# Nanobody variants against a CarD-like transcriptional regulator

The target is a Eubacteriales transcriptional regulator similar to M. xanthus CarD.

Target sequence: MFEVSDIVAYGVNGVCTVTEITTKRIDKVNVEYYVLSPNATKTAKVFVPVQNEKLVGKMRAVLTKDEIIDLLDNMPKEEEWISNKNIRFETFKNIISEGKSSELLRLIRTLKLHEKQQLKRGKRLHMADERFLKEAEKMVLGEFAYVLNESTDDILNRIVNCA

Starting nanobody, numbered sequentially along its chain: DVQLVESGGGLVQPGGSLRLSCAASGRISSIDFLGWFRQAPGKEREFIGAINRNVGLLYYALSEYGRFTISRDNSKNTLYLQMNSLRPEDTAVYYCAAVLPFSGLEPEDFDYWGQGTLVTVSS

The two are predicted to dock like this:
């Protein structure tokens, strides 16, 4: 389990510190919470129900430096664009839901490269694709930047330009 | 698709308390998060807090943590905002908002909005 002062990765909230464990009364029931403070932004706190195994199971230690380097070095070189919006959006939604770093990196690279192509045509990404991209970036860039001690822009460049 | 109706706003004295309600209807099974924002005159909409509709994951803005409490009653599809120790600076229109899926805490991250309920804190 997690303790106060632990550093965790937690989905779109990125790298967080466990700042307290507290009880709140929600709908006439006392609920115990881990209180997470996102390290990159200090504007909100996240309250994770301690007894919810699925939500707590998404809290994890940050990846090691070697694990992150391996993920970046072993990114697939080719990505196929899924033309059908319904299939593409379902695919991206599943990747986000599972939260696997390797798949999130592929999603980011795919969308950034497509965005670049669309911009050459005077177009922008579909709104849903922009949302998926922003969500995946929130899940990955802060953690990689934290562990590697690099800027999020540098991490993004490594993702897009890894050939 | 999703309709949100706020109620419970009104005039209250400084130091008082008020509980706002947000009734959700329509395609509510697809809602990921329900939350509260407010907008004071001449200011941008400001996040207060949000709760996952099904599993209880909860967010609060740091500035409001402690005085304001979000709760829900899923049997009535209703989100609540309990506001205590109210100050004149809390005078604003309070909005309920919903999103699928959750991607952030900015107003543009939320898909559905109620029409708002006015809270006035003055003597």
């Amino acid at each position: 389990m997690f303790e106060v002062s632990d550093i965790v990765a937690y989905g779109v909230n990125g790298v967080c510190t466990v700042t307290e464990i507290t009880t709140k009364r929600i709908d006439k029931v006392n609920v115990e919470y881990y209180v997470l403070s996102p390290n990159a932004t200090k504007t909100a706190k996240v309250f994770v129900p301690v007894q919810n195994e699925k939500l707590v199971g998404k809290m994890r230690a940050v990846l090691t430096k070697d694990e992150i380097i391996d993920l970046l070095d072993n990114m697939p070189k080719e990505e196929e664009w899924i033309s059908n919006k319904n299939i593409r959006f379902e695919t991206f939604k599943n990747i986000i839901s599972e939260g696997k770093s390797s798949e999130l990196l592929r999603l980011i690279r795919t969308l950034k490269l497509h965005e670049k192509q669309q911009l050459k045509r005077g177009k922008r990404l579909h709104m849903a694709d922009e949302r998926f991209l922003k969500e995946a970036e929130k899940m990955v860039l802060g953690e990689f930047a934290y562990v590697l001690n690099e800027s999020t822009d540098d991490i993004l460049n490594r993702i897009v330009n890894c050939a | 698709d999703v309709q949100l109706v706020e109620s419970g706003g009104g005039l209250v004295q400084p130091g008082g308390s008020l509980r706002l309600s947000c009734a959700a209807s329509g395609r509510i099974s697809s809602i990921d998060f329900l939350g509260w924002f407010r907008q004071a005159p001449g200011k941008e909409r400001e996040f207060i807090g949000a709760i996952n509709r099904n599993v209880g994951l909860l967010y609060y803005a740091l500035s409001e943590y402690g005085r304001f409490t979000i709760s829900r009653d899923n049997s009535k599809n209703t989100l609540y905002l309990q506001m205590n120790s109210l100050r004149p600076e809390d005078t604003a229109v309070y909005y309920c908002a919903a999103v699928l899926p959750f991607s952030g805490l900015e107003p543009e991250d939320f898909d559905y909005w109620g029409q708002g309920t006015l809270v006035t804190v003055s003597s």

Every structure and effect described here is a computed prediction, with no laboratory measurement behind it.

## 1. p.Leu57Tyr

For the p.Leu57Tyr mutant, predicted affinity falls sharply relative to the template (the best design so far, here the starting nanobody). Leu57, in CDR2, packs against target Tyr10, Val46 and Val48. With tyrosine, the nanobody cannot be placed confidently on the target, which suggests that this hydrophobic patch has little room for a larger side chain.

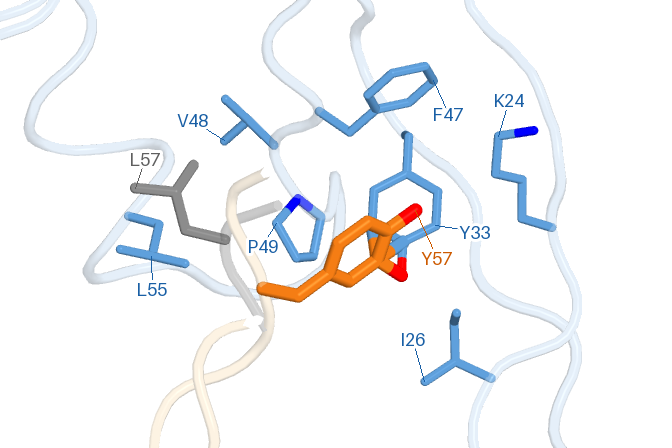
The p.Leu57Tyr site, with the old side chain in gray, the new one in orange, and target residues including Phe47, Val48 and Leu55 in blue. Only one of the repeated predictions is pictured each time, with dashes for its possible hydrogen bonds; only those that persist from model to model count as bonds in the text.

## 2. p.Pro101Trp

It seems that p.Pro101Trp, placed in the template, is favorable to predicted binding. Pro101, in CDR3, only grazes target Arg131 and Glu135, whereas tryptophan rests against target Phe132. The broad indole probably covers helical surface that proline cannot reach. This mutant becomes the template.

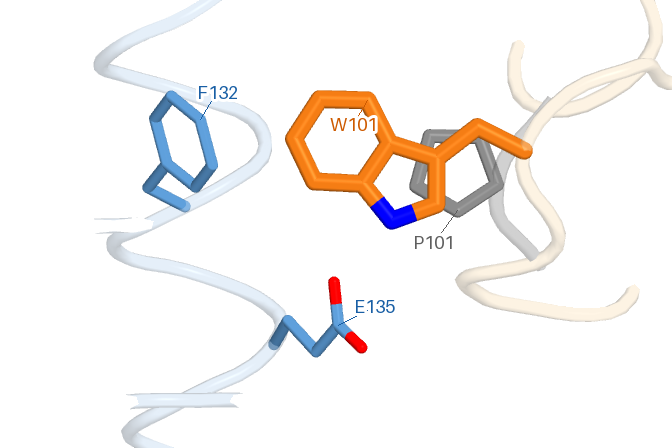
The p.Pro101Trp site beside target Phe132 and Glu135.

## 3. p.Gly56Asn

Against the target, the p.Gly56Asn form is predicted to perform worse than the template. Gly56, in CDR2, makes a backbone hydrogen bond to target Tyr33. Asparagine loses it and merely brushes target Tyr33, Phe47, Pro49, Asn52 and Leu55. In this background, gains elsewhere, including a salt bridge from binder Asp109 to target Lys138, apparently fail to compensate.

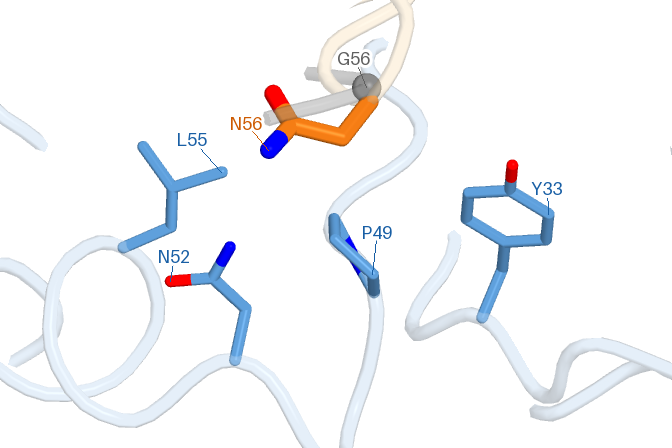
The p.Gly56Asn site with target Tyr33, Pro49, Asn52 and Leu55.

## 4. p.Leu58Trp and p.Glu106Tyr

With p.Leu58Trp and p.Glu106Tyr, affinity is expected to sink far below the template's. Leu58, in CDR2, lies against target Tyr33 and Phe47 and pairs with the latter's backbone, while Glu106, in CDR3, has no stable contact. The mutant yields no reliable complex. Crowding at position 58 is plausible, but the two mutations cannot be separated here.

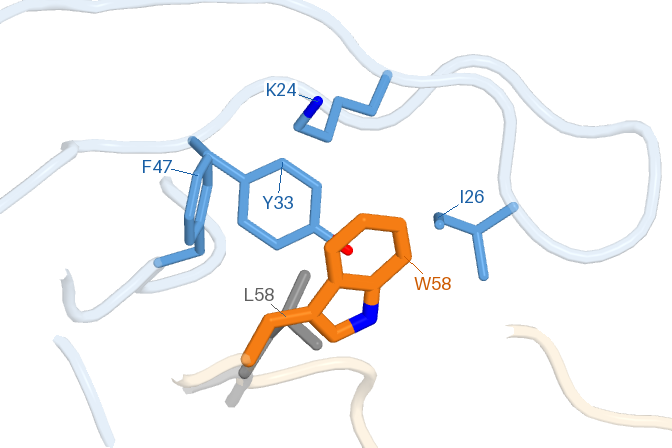
The p.Leu58Trp site with target Lys24, Ile26, Tyr33 and Phe47.

## 5. p.Asp111Glu

The model estimates that p.Asp111Glu leaves binding essentially unchanged. Asp111, in CDR3, forms a salt bridge with target Arg131 that the longer glutamate does not maintain. A new bridge between binder Arg72 and target Asp27 may offset the loss, or the original may contribute little.

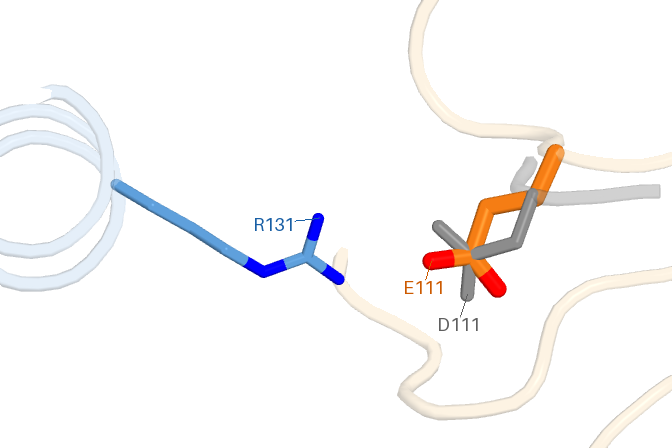
The p.Asp111Glu site with target Arg131.

## 6. p.Asp111Gln

Relative to the template, p.Asp111Gln makes the modelled interaction neither stronger nor weaker. Neutral glutamine also gives up the bridge to target Arg131, while binder Leu62 gains packing against target Lys42. Two tolerated replacements suggest that this bridge is dispensable, as solvent-exposed ion pairs often are. The template keeps Asp111.

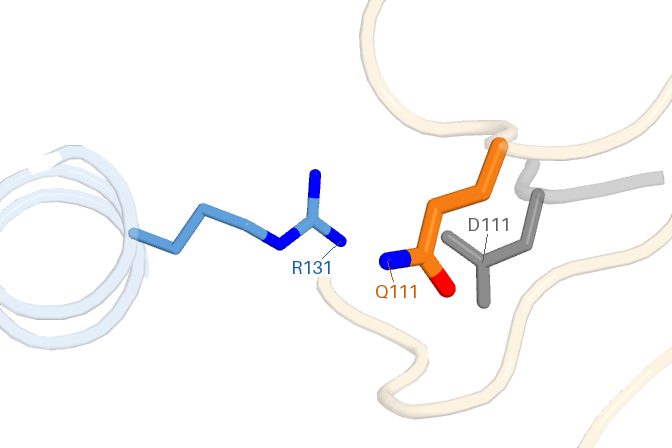
The p.Asp111Gln site with target Arg131.

## 7. p.Asp109Asn

For the p.Asp109Asn mutant, predicted affinity stays level with the template's. Asp109, in CDR3, has a backbone hydrogen bond to target Arg131 and a salt bridge with target Lys134. Asparagine retains only a glancing contact with that arginine, so the negative charge appears to bring little net benefit. The template is unchanged.

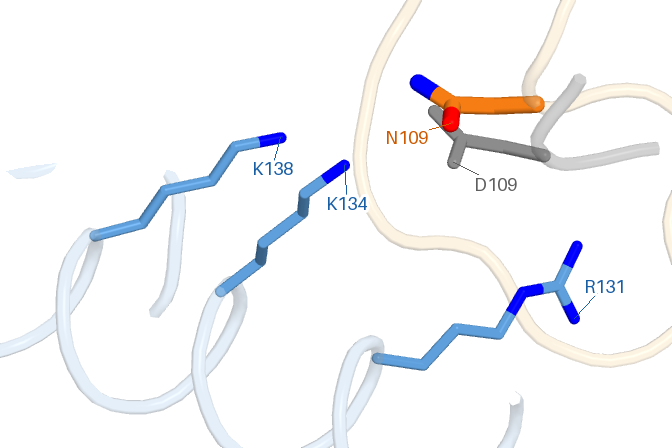
The p.Asp109Asn site with target Arg131, Lys134 and Lys138.

## 8. p.Asp109Ile

Placed in the template, p.Asp109Ile appears favorable to computed binding. Isoleucine loses the bridge to target Lys134 but keeps the backbone bond to target Arg131. Nearby, binder Ser103 now packs against target Glu135, and binder Glu106 forms a salt bridge with target Lys138. Since asparagine removes the charge without benefit, the branched hydrophobic side chain may help by settling the loop against the helix. This mutant becomes the template.

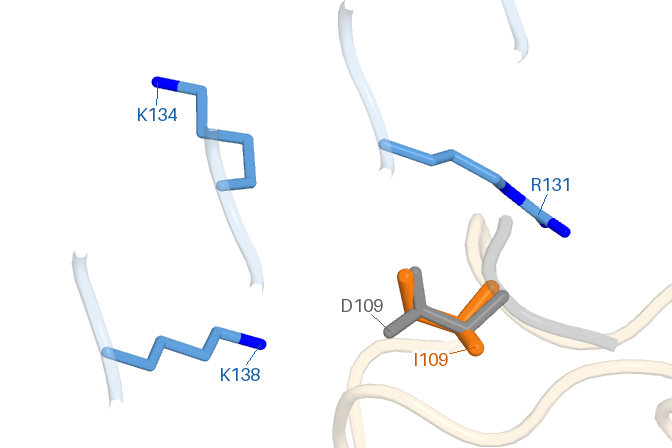
The p.Asp109Ile site with target Arg131, Lys134 and Lys138.

## 9. p.Phe33Met

The p.Phe33Met form is predicted to perform on a par with the template. Neither phenylalanine nor methionine at this CDR1 position makes lasting contact with the target, consistent with the neutral result. The template stays as it is.

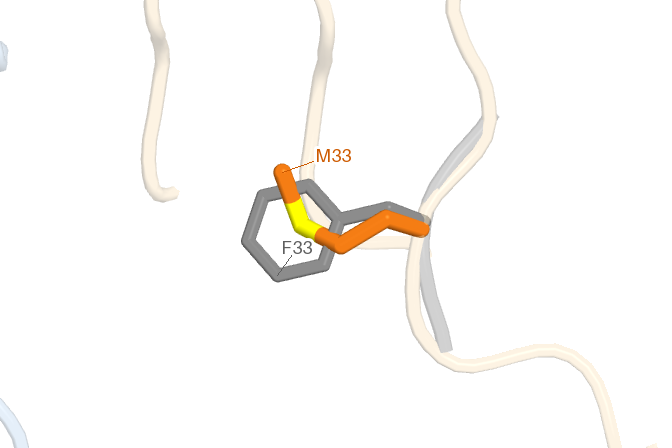
The p.Phe33Met site, with no target residue near enough to be drawn.

## 10. p.Phe33Met and p.Gly56Asn

With p.Phe33Met and p.Gly56Asn together, affinity is expected to rise above the template's. Binder Met33 remains off the interface. Binder Asn56 now preserves the backbone bond to target Tyr33 and adds packing against target Ile26 and Val31, although binder Arg72 and Asn74 lose their contacts around target Ile26 and Asp27.

Neither mutation helps in its single trial. Methionine may influence how CDR2 sits, but the template has also acquired Ile109 since mutant 3, and the contacts do not reveal which difference matters. Both mutations enter the template.

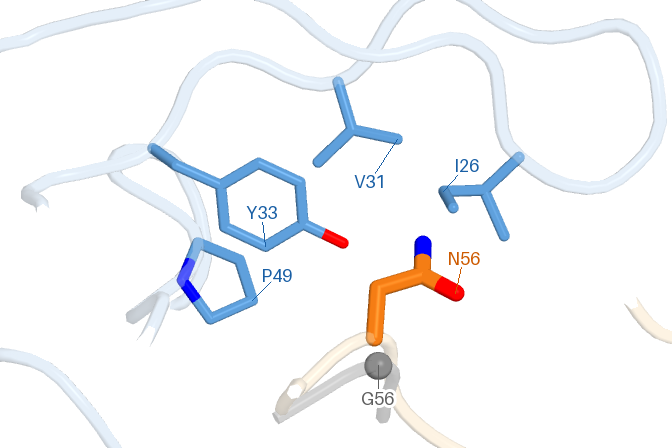
The p.Gly56Asn site with target Ile26, Val31, Tyr33 and Pro49.

## 11. p.Glu106Asp

The model estimates that p.Glu106Asp greatly diminishes binding. Aspartate keeps the charge but is one methylene shorter, and the salt bridge with target Lys138 disappears. Hydrogen bonds from binder Trp101, Ser103 and Ile109 to target Glu135, Lys138 and Arg131, respectively, also vanish, despite new packing by binder Trp101 and Asn56. Glutamate's reach probably helps hold CDR3 in register with the helix.

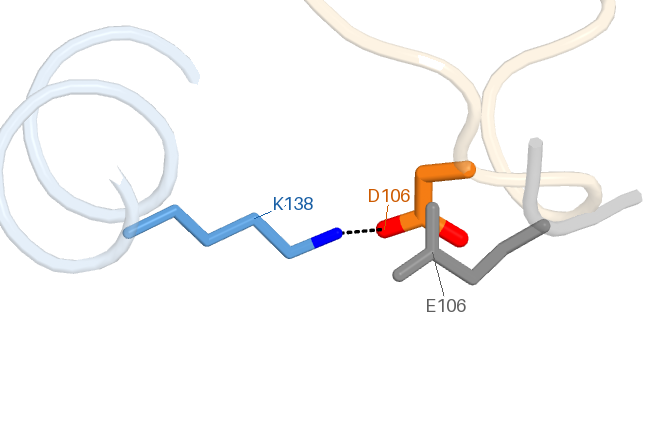
The p.Glu106Asp site with target Lys138.

## 12. p.Asn56Tyr and p.Ile109Arg

Relative to the template, p.Asn56Tyr with p.Ile109Arg makes the predicted interaction weaker. Binder Tyr56 keeps asparagine's contacts and adds target Pro49, while binder Leu58 loses its packing against target Lys24. Binder Arg109 retains the backbone bond but brings positive charge close to target Arg131 and Lys138. Repulsion is a reasonable explanation, though neither mutation is tested alone.

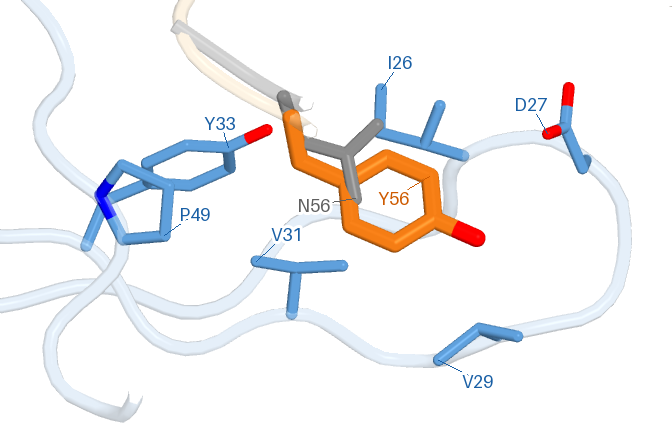
The p.Asn56Tyr site with target residues including Ile26, Val31, Tyr33 and Pro49.

## 13. p.Leu57Phe

For the p.Leu57Phe mutant, computed affinity falls far below the template's. Binder Leu57 sits against target Val48, and phenylalanine leaves no dependable binding arrangement. Because tyrosine behaves similarly, the difficulty probably lies in the bulky, flat ring rather than in tyrosine's hydroxyl.

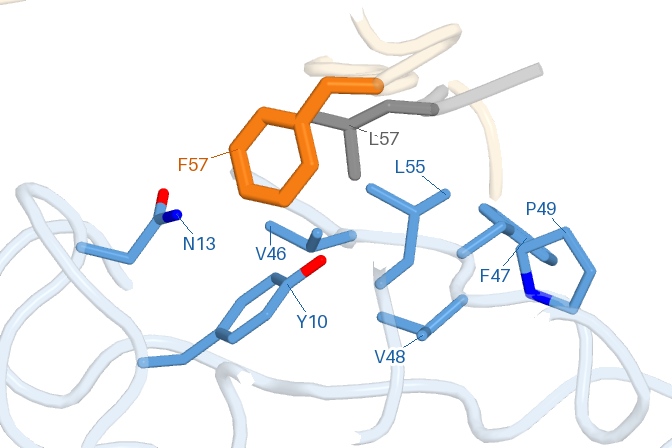
The p.Leu57Phe site with target residues including Tyr10, Val46 and Val48.

## 14. p.Glu106Arg and p.Ile109Tyr

Together, p.Glu106Arg and p.Ile109Tyr seem highly unfavorable to predicted binding. Charge reversal at position 106 removes the bridge to target Lys138. Binder Tyr109 only skims that lysine and loses the backbone bond to target Arg131. New contacts from binder Trp101 to target Arg131 and Phe132 apparently cannot compensate. The lost bridge recalls mutant 11, although either mutation could contribute.

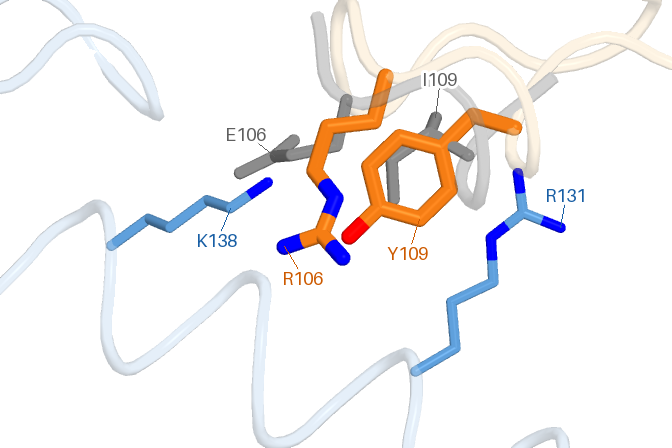
The p.Glu106Arg and p.Ile109Tyr sites with target Arg131 and Lys138.

## 15. p.Leu58Val

Against the target, the p.Leu58Val form is predicted to perform far worse than the template. Binder Leu58 packs against target Lys24, Tyr33 and Phe47, and its backbone pairs with that of Phe47. With valine, the nanobody's placement becomes uncertain. Hydrophobicity alone seems insufficient, perhaps because the shorter, β-branched side chain lacks the shape this site needs.

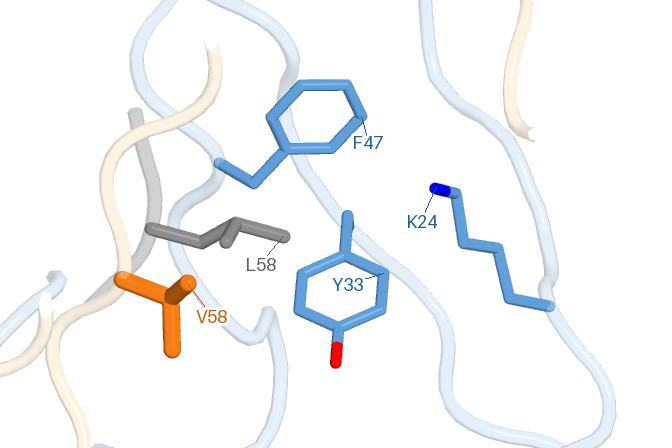
The p.Leu58Val site with target Lys24, Tyr33 and Phe47.

## 16. p.Ile109Tyr

The p.Ile109Tyr mutant's affinity is expected to sink below the template's. Tyrosine keeps the backbone bond to target Arg131 and adds packing against it, while binder Tyr65 gains a hydrogen bond to target Glu20. These contacts do not explain the decline. It is milder than in mutant 14, suggesting that p.Glu106Arg carries a further penalty there.

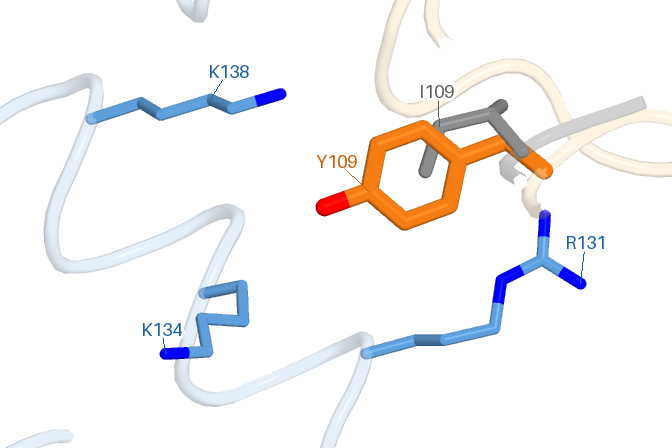
The p.Ile109Tyr site with target Arg131, Lys134 and Lys138.

## The final design and the target's preferences

The best design is mutant 10, which carries p.Phe33Met, p.Gly56Asn, p.Pro101Trp and p.Asp109Ile. Its interface is confidently modelled, and its predicted binding is far better than the starting nanobody's.

Final sequence: DVQLVESGGGLVQPGGSLRLSCAASGRISSIDMLGWFRQAPGKEREFIGAINRNVNLLYYALSEYGRFTISRDNSKNTLYLQMNSLRPEDTAVYYCAAVLWFSGLEPEIFDYWGQGTLVTVSS

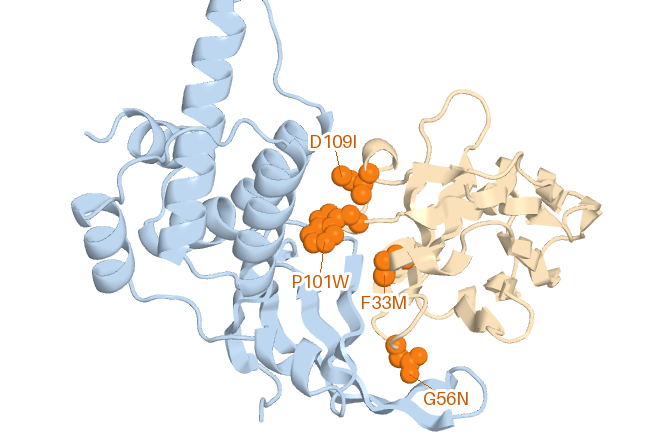
The final complex, with the target in pale blue, the binder in pale orange, and side chains that differ from the start as orange spheres.

The predictions favor a binder that engages two surfaces. Along the target's strands and an adjoining loop, binder Leu58, Tyr60 and Leu62 make backbone hydrogen bonds with target Phe47, Lys45 and Thr43. Leucine is preferred at binder positions 57 and 58, so aromatic rings at 57 and valine at 58 are best avoided, and tryptophan at 58 is suspect. Binder Asn56 is favored only in the background containing Met33 and Ile109, where it keeps its backbone bond to target Tyr33.

On the target's helices, the predictions favor a large aromatic side chain at binder position 101, where the final tryptophan packs against target Lys93 and Glu135 and hydrogen-bonds to the latter. They favor glutamate at 106, long enough to reach target Lys138, and isoleucine at 109, while 111 tolerates losing its salt bridge. They disfavor a shorter acid at 106, tyrosine at 109 and, on evidence from double mutants, arginine at either position beside this lysine- and arginine-rich surface.